The target was a bacterial fructosamine kinase family protein, or possibly one domain of it: MWTQIAAHISQVQPKFKIASHHPVSGGCINQGYAVSDGERTYFVKLNEAAKVEMFAAEALGLQEMAQTNTIRVPKPICWGVAENSAYIVLEWLKLGAGTTNSWQEMGRNLAAMHRANSSNSFGWEQNNTIGSTPQINNWTKDWVEFYAQHRLSYQFQLAKRKGGNFPQQEQLLAYLPQLLSHQVQPSLVHGDLWGGNAACTEGGEPVIFDPATYHGDREVDIAMTELFGGFPAAFYHGYNEVFPLAPGYEQRKTLYNLYHILNHFNLFGGGYASAANRMISQILNII

The starting design was a 90-residue minibinder: MSSREEAAFLLRRLRRQYPLIFLFFESDDEEDLEKIFELMIEMIRKGMPTDEAYERMKEEVRENFPEFEDPLNLLFYLYDQAKRQYELRR

Structure prediction before any mutation:
Amino acid sequence: MWTQIAAHISQVQPKFKIASHHPVSGGCINQGYAVSDGERTYFVKLNEAAKVEMFAAEALGLQEMAQTNTIRVPKPICWGVAENSAYIVLEWLKLGAGTTNSWQEMGRNLAAMHRANSSNSFGWEQNNTIGSTPQINNWTKDWVEFYAQHRLSYQFQLAKRKGGNFPQQEQLLAYLPQLLSHQVQPSLVHGDLWGGNAACTEGGEPVIFDPATYHGDREVDIAMTELFGGFPAAFYHGYNEVFPLAPGYEQRKTLYNLYHILNHFNLFGGGYASAANRMISQILNII
Amino acid sequence: MSSREEAAFLLRRLRRQYPLIFLFFESDDEEDLEKIFELMIEMIRKGMPTDEAYERMKEEVRENFPEFEDPLNLLFYLYDQAKRQYELRR
């Protein structure tokens, strides 16, 4: 396996020959490895061979985000199948402590990415994954239709198969046109932007990684930064300097994060069903 | 304050700060969470590099707390927050 991966790396990065490989943190979905020739190091993710399209989508997403020339992402080197394993090889980033300025720069750079949009519709050229869950990206002109069909309804269908009970889901879906009544321009989004997927390099440069990229409402990225305790305040200041959030975002935040709580239920079960039902009740604002 | 006492205090504080993360662990895993948090505190006190601390947590979860293997990335995030909070006190 490692010989085949090294040969592929060598086609892109000349004369690369694996001298060492060792496990590192890569998340619970994939096994992560630092792979080195003694001078150059790469990050390698492994999964079942059947999951290679997940890595192909990650590479395309990172490439599209990099092409905006706004926020730094790890460069994909190569990907494929070796024996019974799928792999992706990424640029190794030495991470370090960020400063207040680093986080403010991250906010500015993300806002610039959201403004750099070239799409007229919502979706992406192919499906990808959110965690290990399929994420449906069929091109759709209307944001309410996209979010209803490809985000919430899809997760509710998966949740039903896992025994989830969401008695207010039909009422929520019927109210989406009113809940999402703002004007939405398609933005290239990270799609999975919580605190575990953002960091700074040793030099203080902001980076984001592990995307579930598509063209959507930019507010989905900002909402997710708040879901698990929030980013530093400087990040939001930097974002608002470049692309200020519109009125009504605070009400929409819970609706956008419901997608991720449903996905957590579908991945992990447990108390996420109760959390999702409380969020649905809050969104419906039952008087 | 012992590592166990500090771990219990930290766990209570982080549960208030990050309630949605703790929904994954809420069932009946409190004693096991306290043990993981004790490991976190000991690694932080020793000044262990973050990559090494992640590997230690991964090994500990795999061997002794397999119920936490799926949310391992959430544990890493909690470790980073604990380390940041510890460093701010110094």

The site on the target included helical residues L227, I261, H264, F268, G271, Y272 and A275, strand residue P23, and loop residues V24 to C28, N30 to G32, W194 to G196 and F228 to G230. It thus combined aromatic and aliphatic side chains with small, often polar loop residues.

All structures and binding changes described here were a model's predictions, not measurements. The starting design could not be placed reliably on the target. Each variant carried substitutions in the binder and was compared with the parent, the best design up to that point.

## Variant 1: F76P

F76P, in the binder's fifth helix, was predicted to bind worse. Neither parent nor variant had a dependable placement, so no contact could account for the difference. Proline lacks the amide hydrogen needed for helical hydrogen bonding and may have disturbed the helix. The starting design remained the parent.

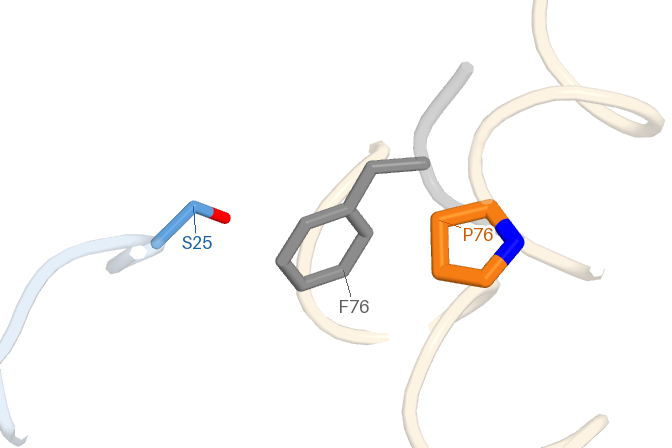
F76P near target S25, with the old side chain in gray, the new one in orange and the target in blue. Each close-up shows one of several predicted models, with close polar atoms joined by dashes; the text counts only contacts that most of the models share.

## Variant 2: L23Q/L72V

The calculation disfavored L23Q/L72V, and the pair was dropped. It put a polar amide in the second helix and a shorter, β-branched side chain in the fifth. Both substitutions reduced hydrophobic surface, but the binder's position stayed uncertain and neither could be singled out.

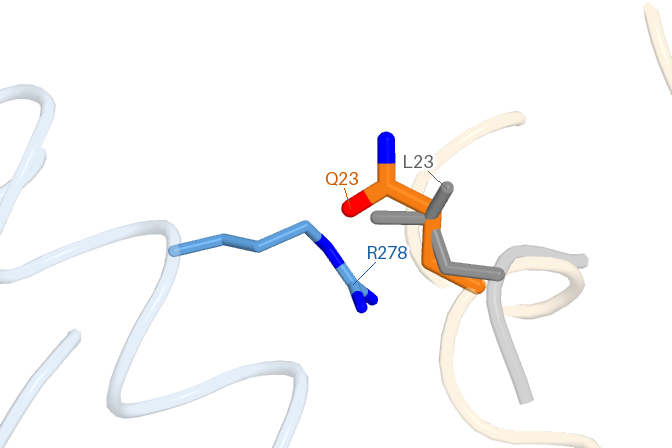
L23Q near target R278, with the old binder laid onto the new pose.

## Variant 3: L74Q

L74Q made the binder less likely to bind, by the model, and was not kept. Glutamine offered hydrogen-bonding groups in place of a nonpolar side chain in the fifth helix, yet no well-defined complex emerged. There were no trustworthy contacts from which to explain the decline.

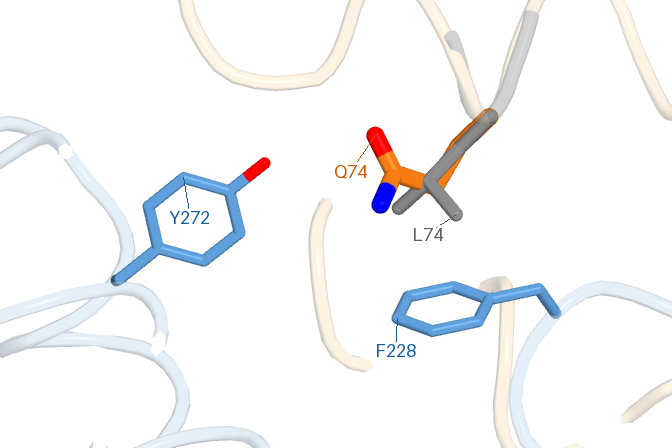
L74Q near target F228 and Y272, with the old binder laid onto the new pose.

## Variant 4: I21R/L72F

Together, I21R and L72F were predicted to be harmful. The first introduced a long, charged side chain into the second helix, and the second added an aromatic ring to the fifth. Either could have upset local packing, but with the docking still unresolved the cause was unknown. The parent was unchanged.

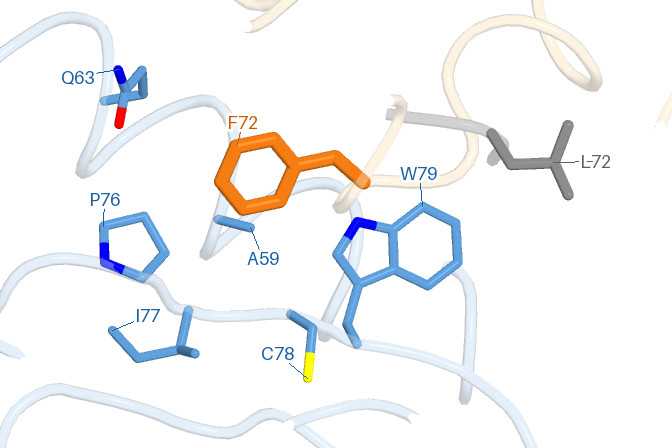
L72F near target A59, Q63 and P76 to W79, with the old binder laid onto the new pose.

## Variant 5: Y18G/F24L

Y18G/F24L was predicted to bind worse and was discarded. It removed aromatic rings from a binder loop and from the second helix, and the glycine probably made the loop more flexible. The model again found no reliable arrangement of the two proteins, and the effects of the substitutions could not be separated.

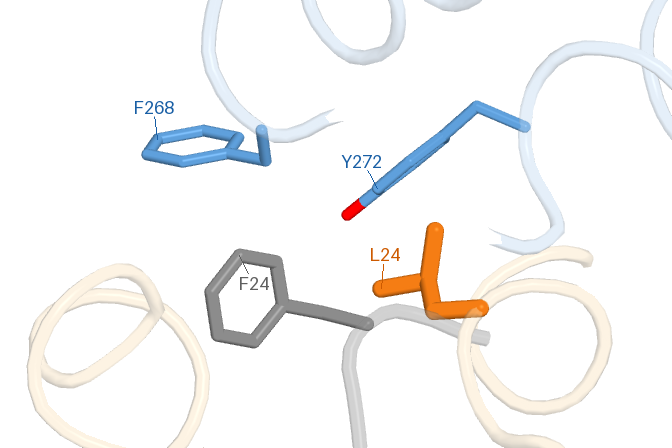
F24L with target F268 and Y272.

## Variant 6: E69G/Y77D

The combination E69G/Y77D was disfavored by the calculation. It removed an acidic side chain from a binder loop and replaced an aromatic residue in the fifth helix with a short acidic one. Glycine's flexibility or aspartate's low helix propensity might have contributed, but no credible interface was available to show this. The starting design was retained.

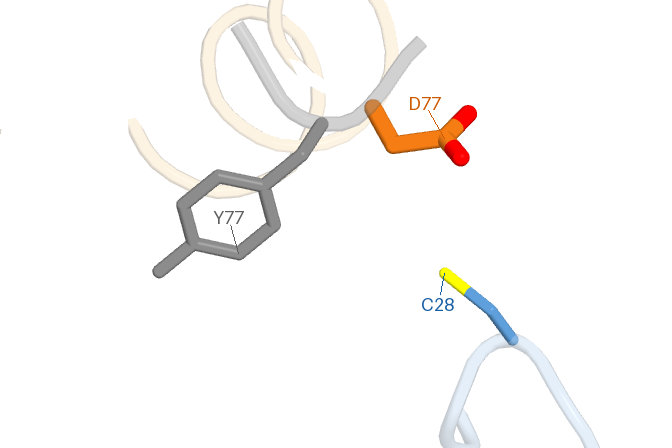
Y77D near target C28, with the old binder laid onto the new pose.

## Variant 7: L74Y

L74Y was predicted to bind far better. Whereas the leucine design had no settled position, binder Y74 lay against target W194, F228 and H264 and formed a hydrogen bond with H264.

Tyrosine appeared to suit this aromatic cluster because it paired a flat ring with a hydroxyl able to reach the histidine. Leucine had offered only nonpolar surface, and the glutamine of variant 3 had offered polar groups without a ring. This variant became the parent.

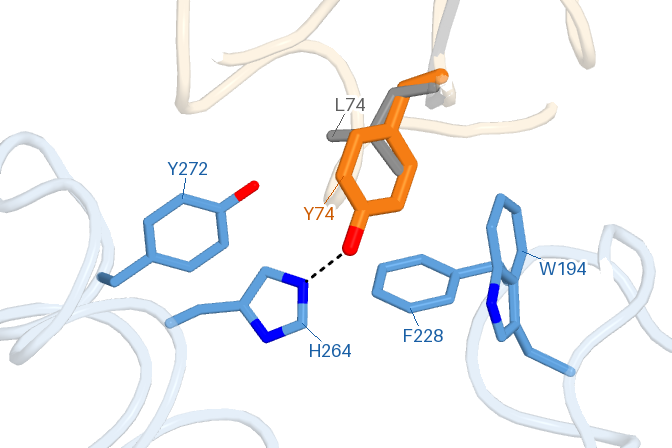
L74Y with target W194, F228, H264 and Y272.

## Variant 8: Y74W

With Y74W, the design was far less likely to bind, by the model. The parent's Y74 had engaged target W194, F228 and H264, whereas the tryptophan variant could no longer be placed with confidence.

Aromatic character alone was evidently insufficient. The indole is bulkier and carries its hydrogen-bond donor in a different place, so it may have been unable to fit the cluster and reach target H264. Y74 was kept.

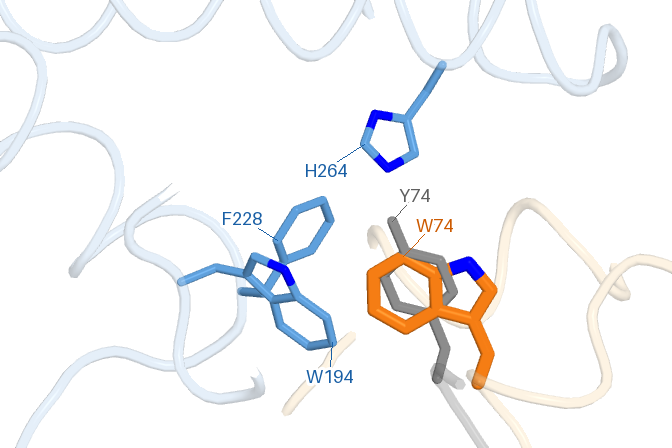
Y74W with target W194, F228 and H264.

## Variant 9: I21V

The calculation strongly disfavored I21V. Both isoleucine and valine at this second-helix position rested against target F228, so the contacts did not explain the size of the loss. Valine is shorter by one carbon and may have filled the space beside the ring less completely, or supported the binder's own packing less well. I21 stayed in the parent.

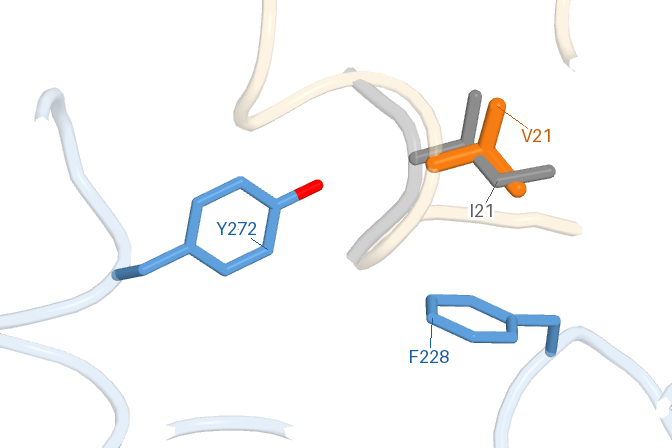
I21V with target F228 and Y272.

## Variant 10: E55Q/P71V

E55Q/P71V was predicted to be helpful. In the fourth helix, binder E55 had hydrogen-bonded to target S25, including its backbone, while Q55 only grazed target P23, V24 and S25. In a binder loop, P71 had made no consistent contact with the target, while V71 sat against target F268.

The added hydrophobic contact may have outweighed the lost hydrogen bonds, although removing a charge or a rigid proline could also have mattered. Neither substitution was tested alone, and both were carried forward.

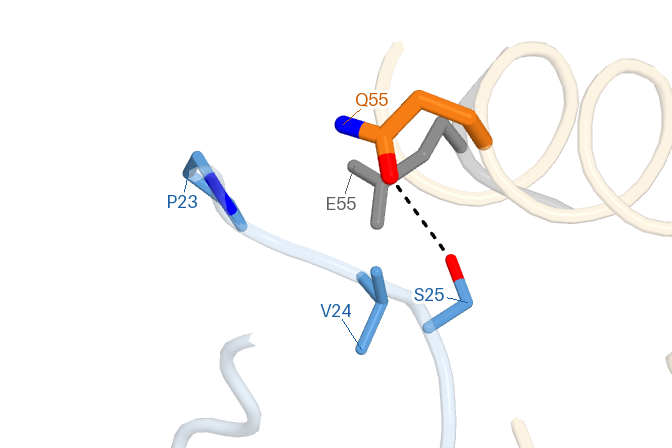
E55Q with target P23, V24 and S25.

## Variant 11: Q17E/L20Q

Q17E/L20Q was predicted to bind much worse and was rejected. At binder position 17, in the first helix, both residues made only marginal contact with target G229. At position 20, in the second helix, glutamine retained leucine's contacts with target L227 and F228 and its backbone hydrogen bond to target Y272.

The contacts therefore gave no direct explanation. Placing a polar amide against nonpolar side chains was a plausible cost, but the new charge at position 17 could also have contributed.

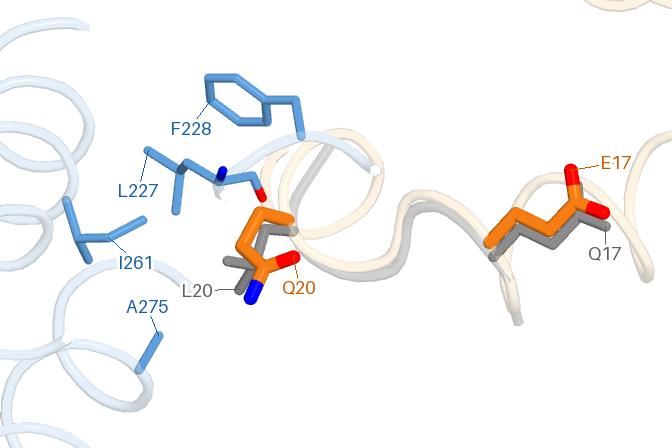
L20Q and Q17E with target L227, F228, I261 and A275.

## Variant 12: V71Q

The model rated V71Q as less likely to bind. Binder V71 had packed against target F268, whereas the glutamine only brushed it. This single substitution suggested that a compact nonpolar side chain suited the phenyl ring better than a flexible polar one. The parent kept V71.

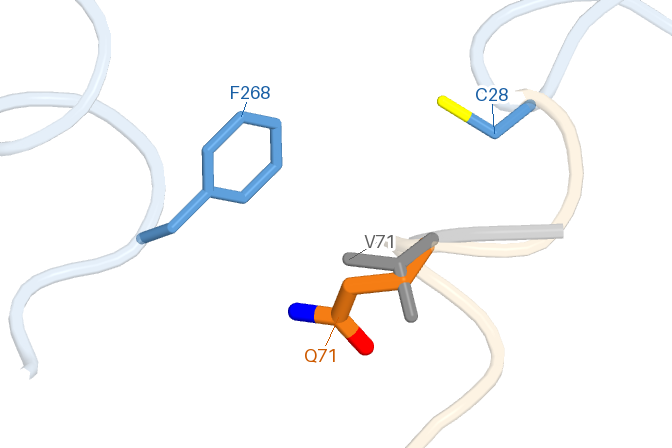
V71Q with target C28 and F268.

## Variant 13: I21L/L23W

I21L/L23W was predicted to be very harmful. Binder L21 still contacted target F228 but lacked the backbone hydrogen bond to target Y272 that I21 made in this parent. Binder L23 had lain against target G271 and Y272, with a hydrogen bond between its backbone and that of G271. W23 instead contacted target Y272 and A275, without that bond.

Elsewhere, binder L20 gained contacts with target H264 and Y272, and the backbone of binder F24 hydrogen-bonded to target Y272. These changes suggested that the second helix had shifted, perhaps to accommodate the tryptophan or the altered branching at position 21. The additional contacts did not rescue the variant, and it was dropped.

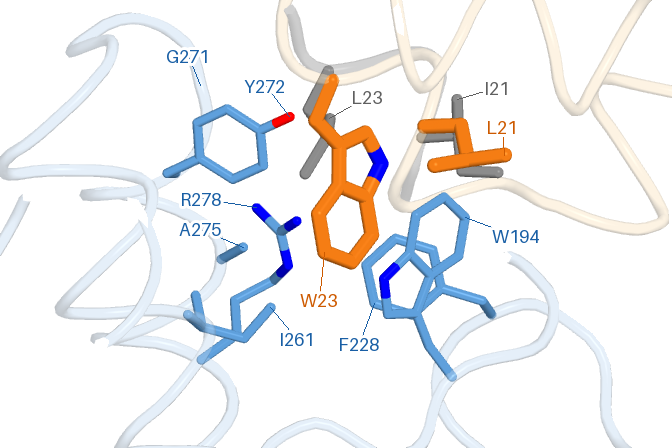
L23W and I21L with target W194, F228, I261, G271, Y272, A275 and R278.

## Variant 14: L23I/Q55D

L23I/Q55D was predicted to be harmless, with essentially no change in binding. Binder I23 preserved the packing against target G271 and Y272 but not the backbone hydrogen bond. Binder D55 hydrogen-bonded to target S25, which Q55 had touched only lightly, and binder N73 lost its contact with target G27.

Both positions may have tolerated these substitutions, or a gain and a loss may have cancelled. With no advantage to the variant, the parent was retained.

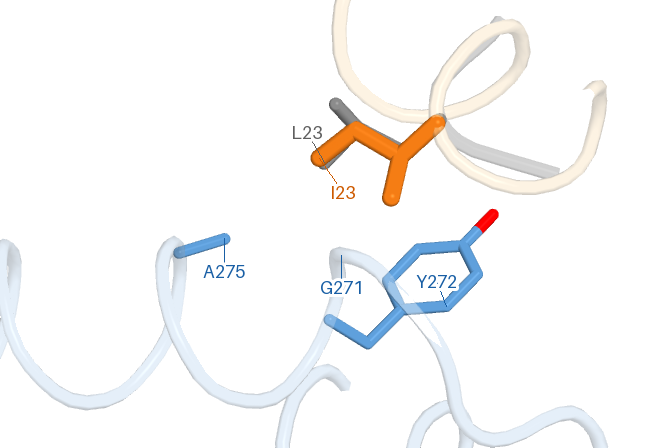
L23I with target G271, Y272 and A275.

## Variant 15: F24L/Q85E

The calculation favored F24L/Q85E. In the second helix, binder F24 had contacted target F268, while L24 reached both F268 and Y272. Position 85, in the fifth helix, had no persistent target contact as either residue. Binder N73 also traded its contact with target G27 for a hydrogen bond to target N30.

Leucine may have fitted between the target's rings more readily than phenylalanine, although an indirect effect of E85 could not be excluded. F24L had been part of the disfavored variant 5, but there it accompanied Y18G in a binder with no established pose. Both substitutions were kept.

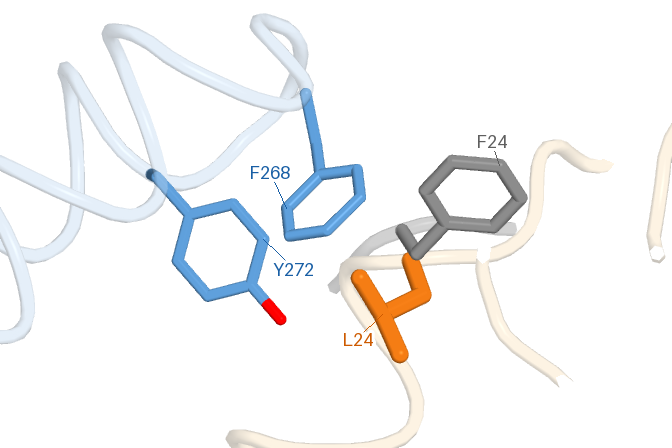
F24L with target F268 and Y272.

## Final design and requirements of the target

Variant 15 was the best design overall. It differed from the start by F24L/E55Q/P71V/L74Y/Q85E, had a confidently modelled interface and was predicted to bind far better.

Its sequence was: MSSREEAAFLLRRLRRQYPLIFLLFESDDEEDLEKIFELMIEMIRKGMPTDEAYQRMKEEVRENFPEFEDVLNYLFYLYDQAKREYELRR

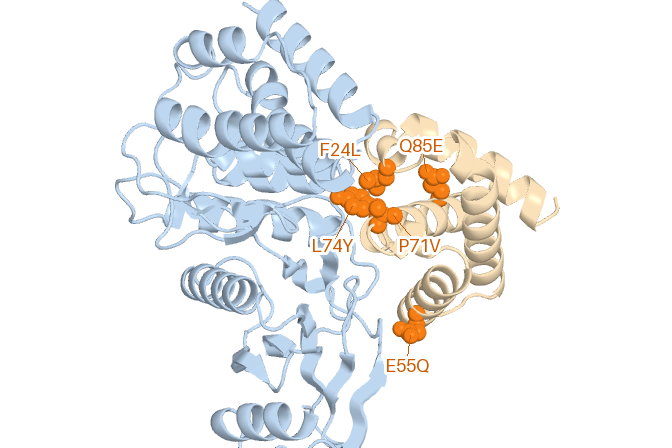
The final complex, with the target in pale blue, the binder in pale orange and side chains differing from the start as orange spheres.

The predictions most clearly favored tyrosine at binder position 74, where it met target W194 and hydrogen-bonded to target H264. Leucine, glutamine and tryptophan did not support a defined complex. Nearby, binder Y77 contacted target W194 and G195 and hydrogen-bonded to the backbone of target F228, while binder Y18 lay against target F228 and G229.

Aliphatic side chains were favored against the rest of the hydrophobic surface. Binder L20 covered target L227, F228 and I261, and binder I21 met target F228. Binder L23 lay against target G271 and Y272, binder L24 against target F268 and Y272, and binder V71 against target F268.

The polar edge was served by hydrogen bonds from binder D51 to target S25 and G27, from the backbone of binder Q55 to target S25, and from binder N73 to target N30. Binder Y54 also rested on target S25. Side-chain hydrogen bonding from position 55 appeared dispensable.

The calculations argued against shortening binder I21 to valine or placing glutamine at position 71 and, less directly because they came in pairs, against a polar residue at 20 or a bulky one at 23. Overall, they favored a tyrosine anchor beside closely fitted aliphatic side chains, with polar groups directed toward the target's S25 to N30 loop.